# Designing a nanobody against the flagellar secretion chaperone FliS

Our target is the flagellar secretion chaperone FliS from Oceanospirillales: MSTTPTDLYKSVEQDNEIPPHERVRMLLNTAITKLERAQQAHKEGDVVGRGELMGDVVTIIGFLQAALDKDQGGEIADNLDALYDYMTRRLGAFYLDQSLDSLVEVGKLLEDMREAWDGVAEQMKDQ

Our starting nanobody, numbered sequentially along its chain, is: DVQLQASGGGSVQAGGSLRLSCVASQNLDTFWVMGWYRQVPGSQRERVALIVRDEPDYAGSVEGRFTISRDNAKNSIYLQMNNLKPEDSAVYYCRAFKFNSYWGQGTQVTVSS

Co-folded model of the target and the binder:
């Protein structure tokens, strides 16, 4: 059963038991999974399914980007904003060249980000 | 241990050009974002240009005049600065970002009227 990105975002924003860093991690996990499914859909010739899954990933990246606190985040927020912009443009490039390289690269960046956020969650538990 | 070495600063008359270089101690693909910032004494450091892989993003005040680029084979990013103005005078810093920030030593750019 597939949850829409908007439904996921609303559920994690409204659940006070989910810490802010876990909300980011949950969105990243969902984006990674949907992007993996988009790659498989492409290999199977499922153009509609691939397009829907890629659209979901772009939407999730948009939620992550909109949640950046540029007033308090400063230069880190600026860099993450640029990274999220890149990911969206890189996914858009797929429609020009039909190369899985675009999806694979964005998937790797999302996995790197999830791993980094896992490290933040461990540090906060020690606090 | 990440090290960044910035160079290429100098003095130039308004309208002139300079090219800044920043050499990293490791492959650039290990970072998410690289870029250039600048600081005038008494002011906060400000973003000049960022680059994610081969996709640049510029501050409005330098767009059209400055070009950021990278050369993975040399572990380097560059900032080509054309049509320099006195207000571009600052210490320029390169930065690499992957969750943590790594800063180069600054290089002074001075643009005289």
């Amino acid at each position: 059963m597939s949850t829409t990105p908007t439904d996921l975002y609303k559920s994690v924003e409204q659940d006070n038991e989910i810490p802010p860093h876990e909300r980011v991690r949950m969105l990243l996990n969902t984006a990674i999974t949907k992007l993996e499914r988009a790659q498989q859909a492409h290999k199977e010739g499922d153009v509609v399914g691939r397009g829907e899954l890629m659209g979901d990933v772009v939407t999730i990246i948009g939620f992550l980007q909109a949640a950046l606190d540029k007033d308090q985040g400063g230069e880190i927020a600026d860099n993450l904003d640029a990274l999220y912009d890149y990911m969206t443009r890189r996914l858009g490039a797929f429609y020009l060249d039909q190369s899985l390289d675009s999806l694979v690269e964005v998937g790797k960046l999302l996995e790197d980000m999830r791993e980094a956020w896992d490290g933040v969650a461990e540090q906060m538990k020690d606090q | 241990d990440v090290q960044l070495q910035a160079s290429g600063g100098g003095s130039v008359q308004a309208g002139g050009s300079l090219r800044l270089s920043c050499v990293a101690s490791q492959n650039l693909d290990t970072f998410w974002v690289m870029g250039w910032y600048r600081q005038v004494p008494g002011s906060q450091r400000e973003r000049v240009a960022l680059i994610v892989r081969d996709e640049p993003d510029y501050a409005g005040s330098v767009e059209g005049r400055f070009t950021i680029s990278r050369d993975n084979a040399k572990n380097s990013i560059y900032l080509q600065m054309n049509n320099l103005k006195p207000e571009d005078s600052a210490v320029y810093y390169c930065r690499a970002f992957k969750f943590n920030s790594y800063w180069g030593q600054g290089t002074q750019v001075t643009v005289s009227s």

Every structure and every claim about binding here comes from computer prediction, not from measurement.

## Round 1: Asn100 to Arg

We begin in the nanobody's CDR3 with Asn100 to Arg, which is expected to hurt. The asparagine has no steady partner on the target, yet with arginine the complex cannot be placed reliably. No lost contact explains this, and the starting design remains our reference.

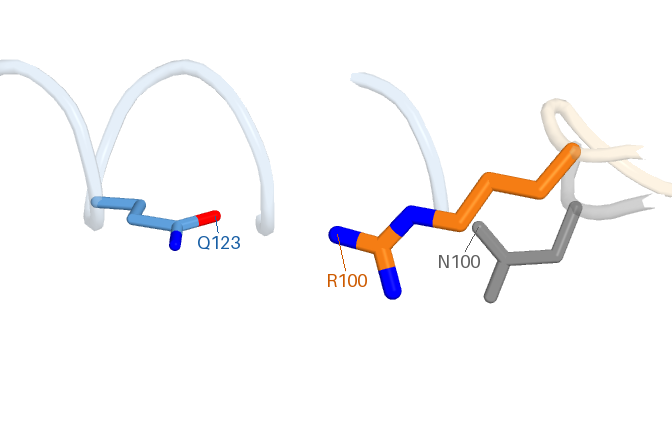
Asn100 to Arg near target Gln123, with the old side chain in gray, the new one in orange and target residues in blue. The close-ups each come from a single predicted structure, whose polar contacts are dashed; some don't hold up in repeat predictions, and the text doesn't count them.

## Round 2: Trp32 to Arg

In CDR1, Trp32 to Arg is predicted to weaken binding. The tryptophan lies against target Leu83, Asp112 and Met113, while the variant has no dependable pose. Arginine could in principle pair with the aspartate, but it probably cannot replace a broad ring against leucine and methionine.

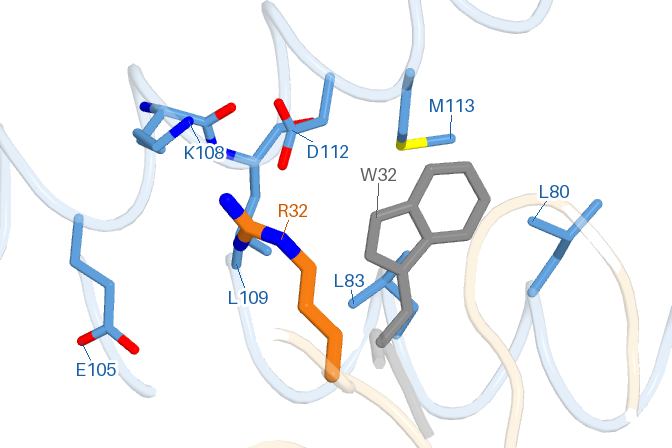
Trp32 to Arg, overlaid on the earlier pose, with target residues including Leu83, Asp112 and Met113.

## Round 3: Arg95 to Pro

Arg95 to Pro, in CDR3, gives a poorer predicted binder. The arginine rests against target Glu75, forms a salt bridge with it and hydrogen-bonds to its backbone. Proline offers neither charge nor a hydrogen-bond donor, which may be why the binding mode becomes uncertain.

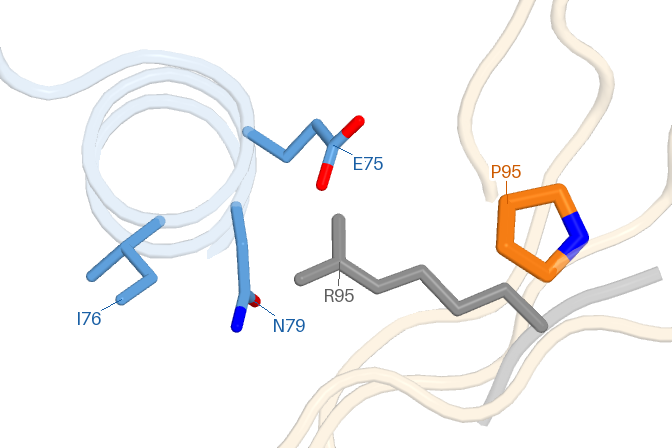
Arg95 to Pro beside target Glu75, Ile76 and Asn79.

## Round 4: Phe97 to His

Staying in CDR3, Phe97 to His is predicted to destabilize the complex. The phenyl ring sits against target Ile76, Asn79 and Leu80, and with histidine no clear pose emerges. A smaller, more polar ring likely suits this largely oily patch less well.

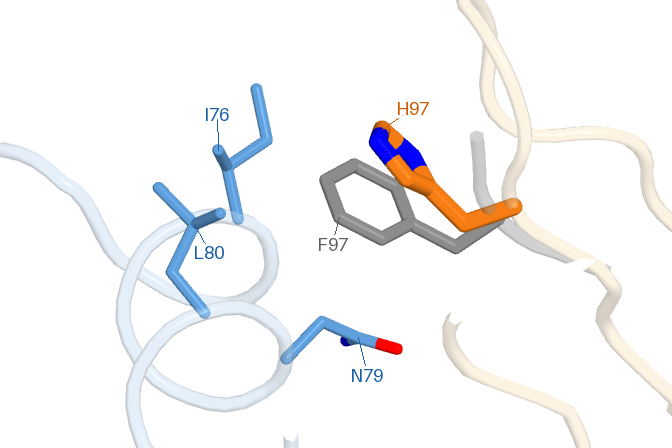
Phe97 to His, overlaid on the earlier pose, with target Ile76, Asn79 and Leu80.

## Round 5: Asp57 to Lys

Now to CDR2, where Asp57 to Lys is predicted to strengthen binding. The aspartate has no lasting contact, whereas lysine forms salt bridges with target Asp81 and Asp85. Elsewhere, the nanobody's Arg45 gains a salt bridge to target Glu75. Reversing the charge plausibly turns repulsion into attraction, and this design becomes the reference.

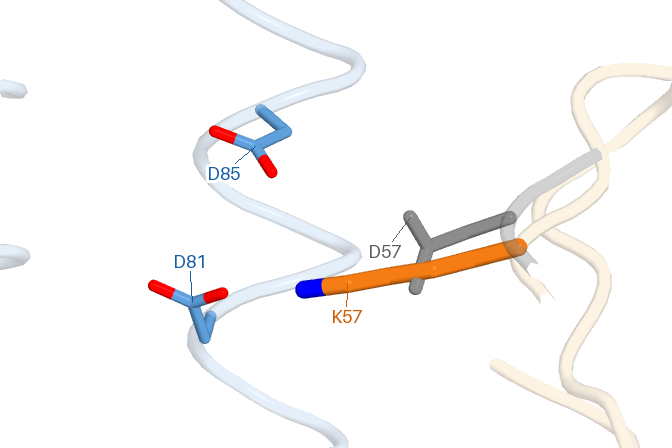
Asp57 to Lys with target Asp81 and Asp85.

## Round 6: Phe99 to Gly

Phe99 to Gly, in CDR3, is expected to hurt badly. The ring covers target Ala116 and Val120, and without it the prediction settles on no trustworthy arrangement. Glycine presumably leaves that nonpolar surface bare, and it may also loosen the loop.

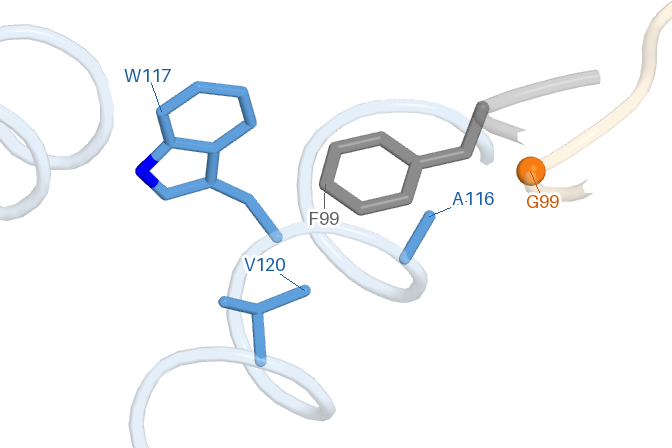
Phe99 to Gly, overlaid on the earlier pose, with target Ala116, Trp117 and Val120.

## Round 7: Phe97 to Asn

With Phe97 to Asn, we get a poorer predicted binder than the reference. The phenylalanine's fit against target Ile76, Asn79 and Leu80 gives way to an uncertain pose. Taken with the histidine result, this suggests that the site prefers a sizeable hydrophobic group to a polar one.

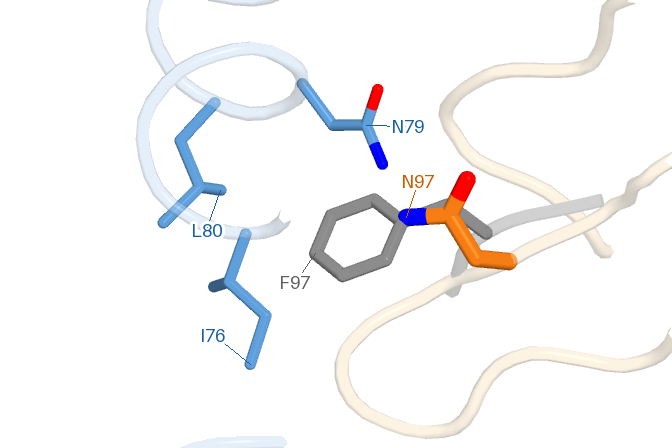
Phe97 to Asn beside target Ile76, Asn79 and Leu80.

## Round 8: Arg53 to Thr

In CDR2, Arg53 to Thr is predicted to weaken binding. The arginine leans on target Tyr86 and forms a salt bridge with target Glu105; threonine only hydrogen-bonds to the tyrosine. The nanobody's Arg95 also loses its bridge to target Glu75. The new hydrogen bond apparently does not repay the lost charge pairing.

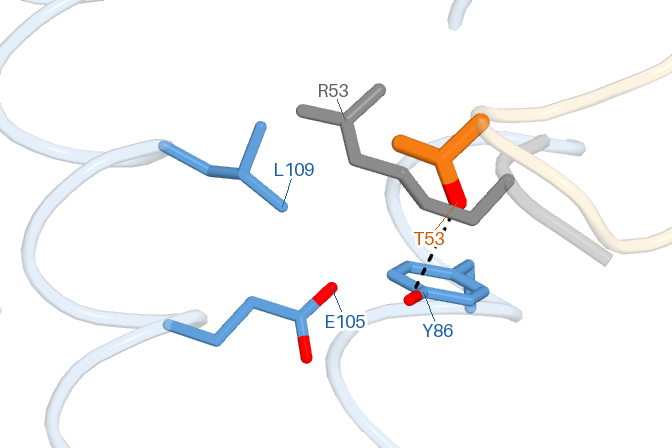
Arg53 to Thr with target Tyr86, Glu105 and Leu109.

## Round 9: Arg53 to Phe

At the same position, Arg53 to Phe is predicted to destabilize the complex severely. You might imagine a ring stacking on target Tyr86, but no reliable pose appears. Phenylalanine cannot pair with target Glu105, and its rigid bulk may fit poorly where a flexible chain lay.

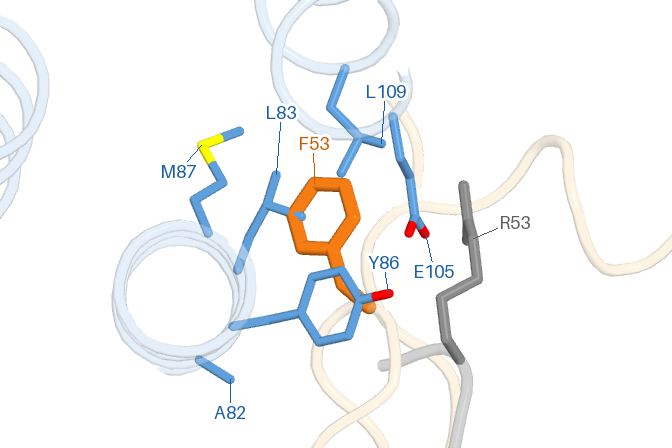
Arg53 to Phe, overlaid on the earlier pose, with target residues including Tyr86, Glu105 and Leu109.

## Round 10: Arg95 to Trp

Back in CDR3, Arg95 to Trp makes a much poorer predicted binder. The reference has a salt bridge from here to target Glu75, while the variant's placement is doubtful. As with proline, the missing positive charge is a likely cause.

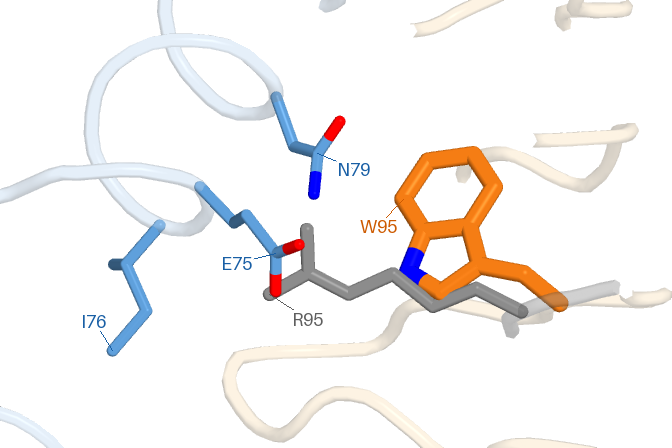
Arg95 to Trp beside target Glu75, Ile76 and Asn79.

## Round 11: Arg53 to Tyr

Arg53 to Tyr is expected to hurt a great deal. Arginine's contacts with target Tyr86 and Glu105 again give way to an unresolved pose. A hydroxyl on the ring seems no substitute for a positive charge, which every replacement so far lacks.

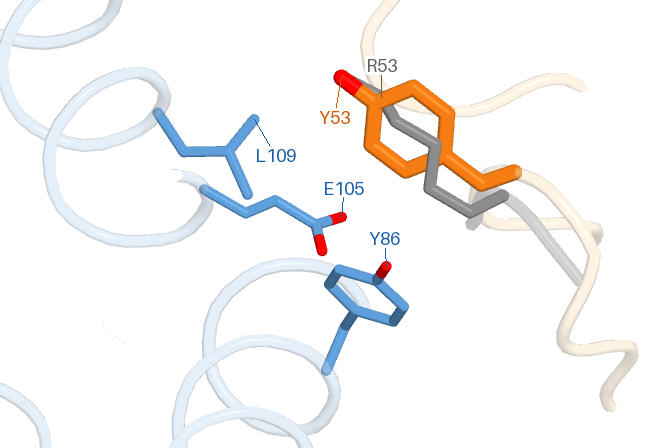
Arg53 to Tyr with target Tyr86, Glu105 and Leu109.

## Round 12: Val52 to Ile

Next door in CDR2, Val52 to Ile is predicted to weaken binding sharply. Valine nestles among target Ala82, Leu83 and Tyr86, and with isoleucine the nanobody cannot be positioned with any certainty. The chemistry hardly changes, so we may infer that there is little room for an extra carbon.

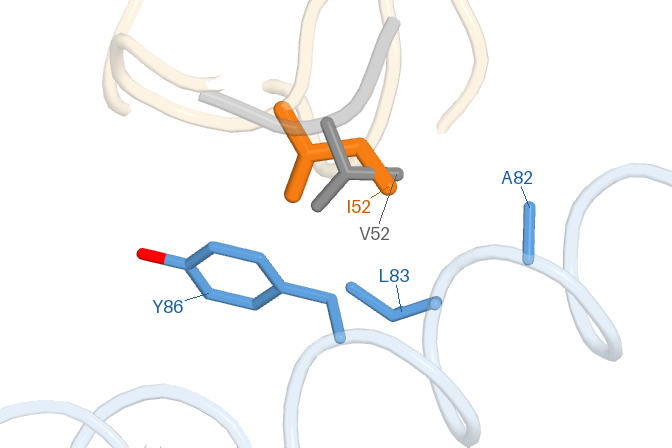
Val52 to Ile among target Ala82, Leu83 and Tyr86.

## Round 13: Leu50 to Glu

Leu50 to Glu, also in CDR2, is predicted to destabilize the complex greatly. The leucine only grazes target Asp78, Asn79 and Ala82, yet the variant finds no convincing pose. A negative charge near that aspartate may be repelled, and it would be costly to bury.

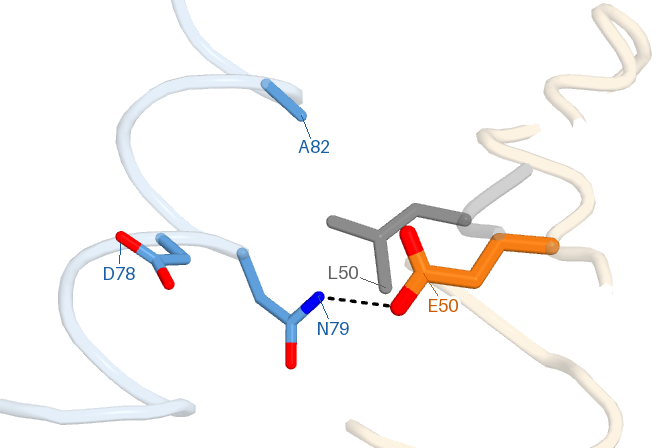
Leu50 to Glu near target Asp78, Asn79 and Ala82.

## Round 14: Phe99 to Trp

In CDR3, Phe99 to Trp leaves predicted binding about the same. Tryptophan keeps the contacts with target Ala116 and Val120 and also reaches target Trp117. Extra bulk seems to be tolerated without being rewarded, so we keep the reference with phenylalanine.

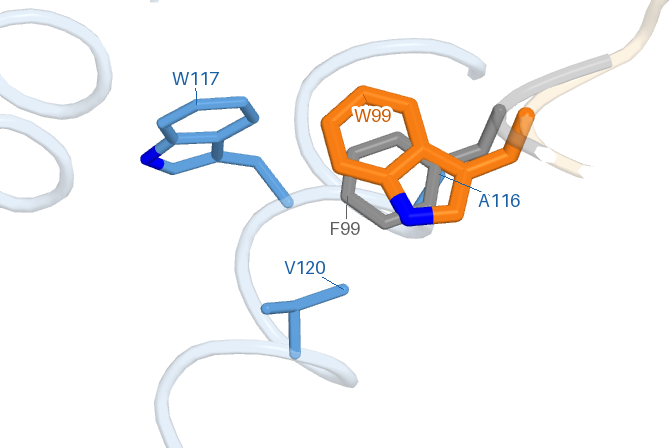
Phe99 to Trp with target Ala116, Trp117 and Val120.

## Round 15: Glu55 to Met

Glu55 to Met, in CDR2, is expected to help. The glutamate touches target Tyr86 and forms a salt bridge with target Arg89; methionine lies along both, and along target Asp85. That bridge is lost, as is the one from the nanobody's Lys57 to target Asp81.

So why the gain? A flexible, neutral chain may cover this surface better, and it takes a negative charge away from target Asp85. The new reference carries Met55 and Lys57.

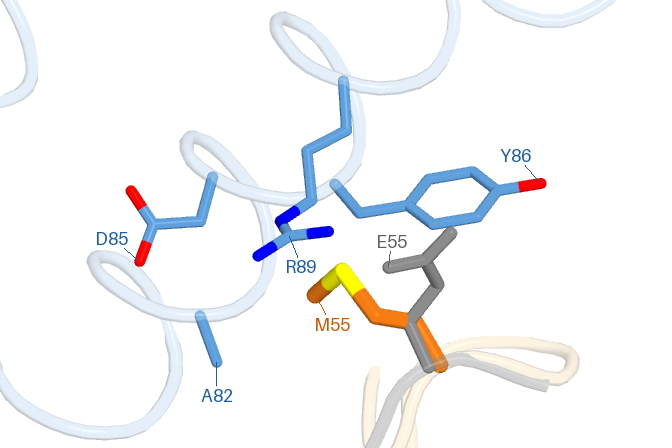
Glu55 to Met with target Ala82, Asp85, Tyr86 and Arg89.

## Round 16: Arg95 to Trp

On this reference, Arg95 to Trp is predicted to weaken binding substantially. This time we have a pose to inspect: tryptophan trades the salt bridge to target Glu75 for a hydrogen bond and presses against target Asn79.

The nanobody's Val33 and Tyr37 lose their hold on that asparagine, and its Arg47 loses a salt bridge to target Asp78, although its Leu50 gains contact with target Ala82. Besides removing the charge, the large ring seems to disturb its neighbors.

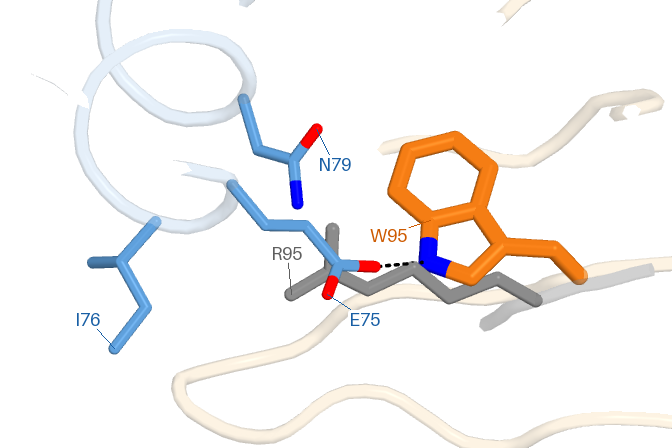
Arg95 to Trp with target Glu75, Ile76 and Asn79.

## Round 17: Met55 to Asp

Met55 to Asp yields a poorer predicted binder. Aspartate touches target Tyr86 and restores the salt bridge to target Arg89, but gives up methionine's close contact with target Asp85. Both acidic residues thus trail methionine, suggesting that neutral coverage matters more here than the bridge.

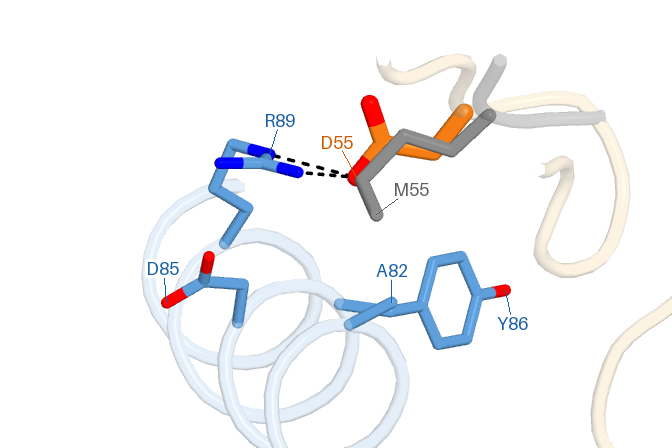
Met55 to Asp with target Ala82, Asp85, Tyr86 and Arg89.

## Round 18: Val33 to Leu

In CDR1, Val33 to Leu is expected to hurt considerably. Valine sits against target Asn79, and the leucine variant has no well-defined pose. As at nanobody position 52, a longer side chain may crowd a snug fit.

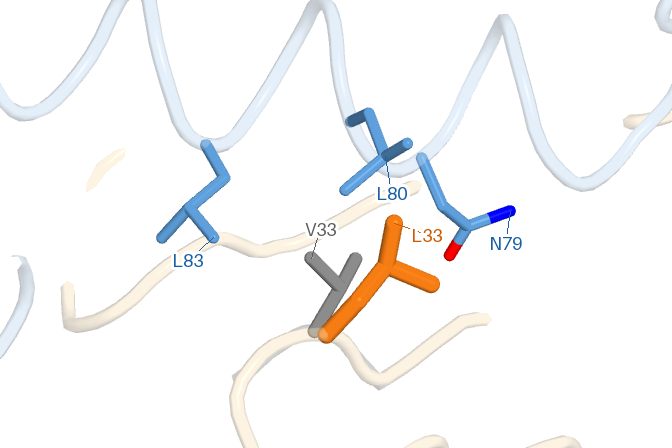
Val33 to Leu, overlaid on the earlier pose, with target Asn79, Leu80 and Leu83.

## Round 19: Phe99 to Val

In CDR3, Phe99 to Val is predicted to stabilize the complex. Phenylalanine contacts target Ala116, Trp117 and Val120, whereas valine meets target Gly119 and Val120. The nanobody's Trp32 now reaches target Val120, and its Asn100 hydrogen-bonds to target Gln123.

Recall the glycine and tryptophan results: this position seems to need a nonpolar side chain, and a compact one may let its neighbors draw closer. We carry Val99 forward.

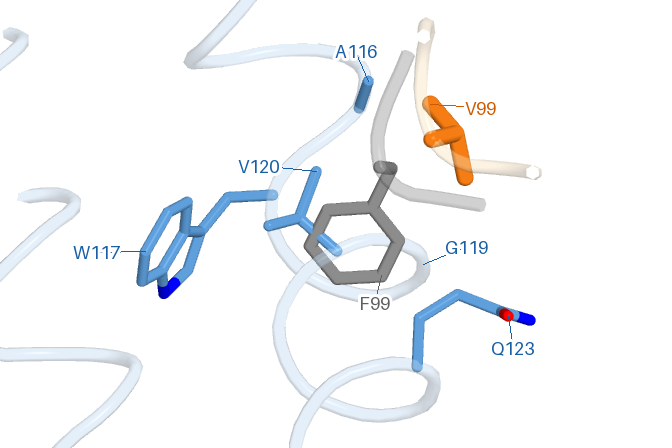
Phe99 to Val with target Ala116, Trp117, Gly119, Val120 and Gln123.

## What this target wants from a binder

The best design overall combines the mutations Glu55 to Met, Asp57 to Lys and Phe99 to Val. It is a far better predicted binder than the start, and its interface is modelled with confidence.

Its sequence is: DVQLQASGGGSVQAGGSLRLSCVASQNLDTFWVMGWYRQVPGSQRERVALIVRDMPKYAGSVEGRFTISRDNAKNSIYLQMNNLKPEDSAVYYCRAFKVNSYWGQGTQVTVSS

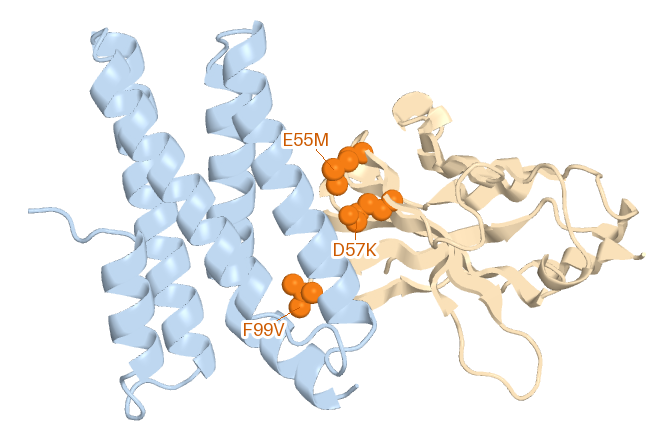
The final complex, with the target in pale blue, the nanobody in pale orange and the side chains that differ from the start as orange spheres.

On this helical face of FliS, the predictions favor well-fitted hydrophobic side chains. The nanobody's Trp32 spreads from target Leu83 and Met113 to Ala116 and Val120, and its Phe97 covers target Ile76 and Leu80. Compact valines suit nanobody positions 33, 52 and 99, while neutral Met55 lies along target Asp85, Tyr86 and Arg89.

They also favor positive charges facing the target's acids. The nanobody's Arg53 pairs with target Glu105, its Lys57 with target Asp85, and its Arg95 with target Glu75. Its Arg45, Arg47 and Lys98 add salt bridges, and its Tyr37 hydrogen-bonds to target Asn79, though no mutation tests those positions.

Within the nanobody, the predictions argue against acids at 50, 55 and 57, polar replacements at 32 and 97, longer chains at 33 and 52, glycine at 99, and giving up arginine at 53 or 95. Nor is positive charge welcome everywhere, as arginine at 32 and 100 shows. What they favor is charge where an acidic partner is within reach, and a close nonpolar fit in between.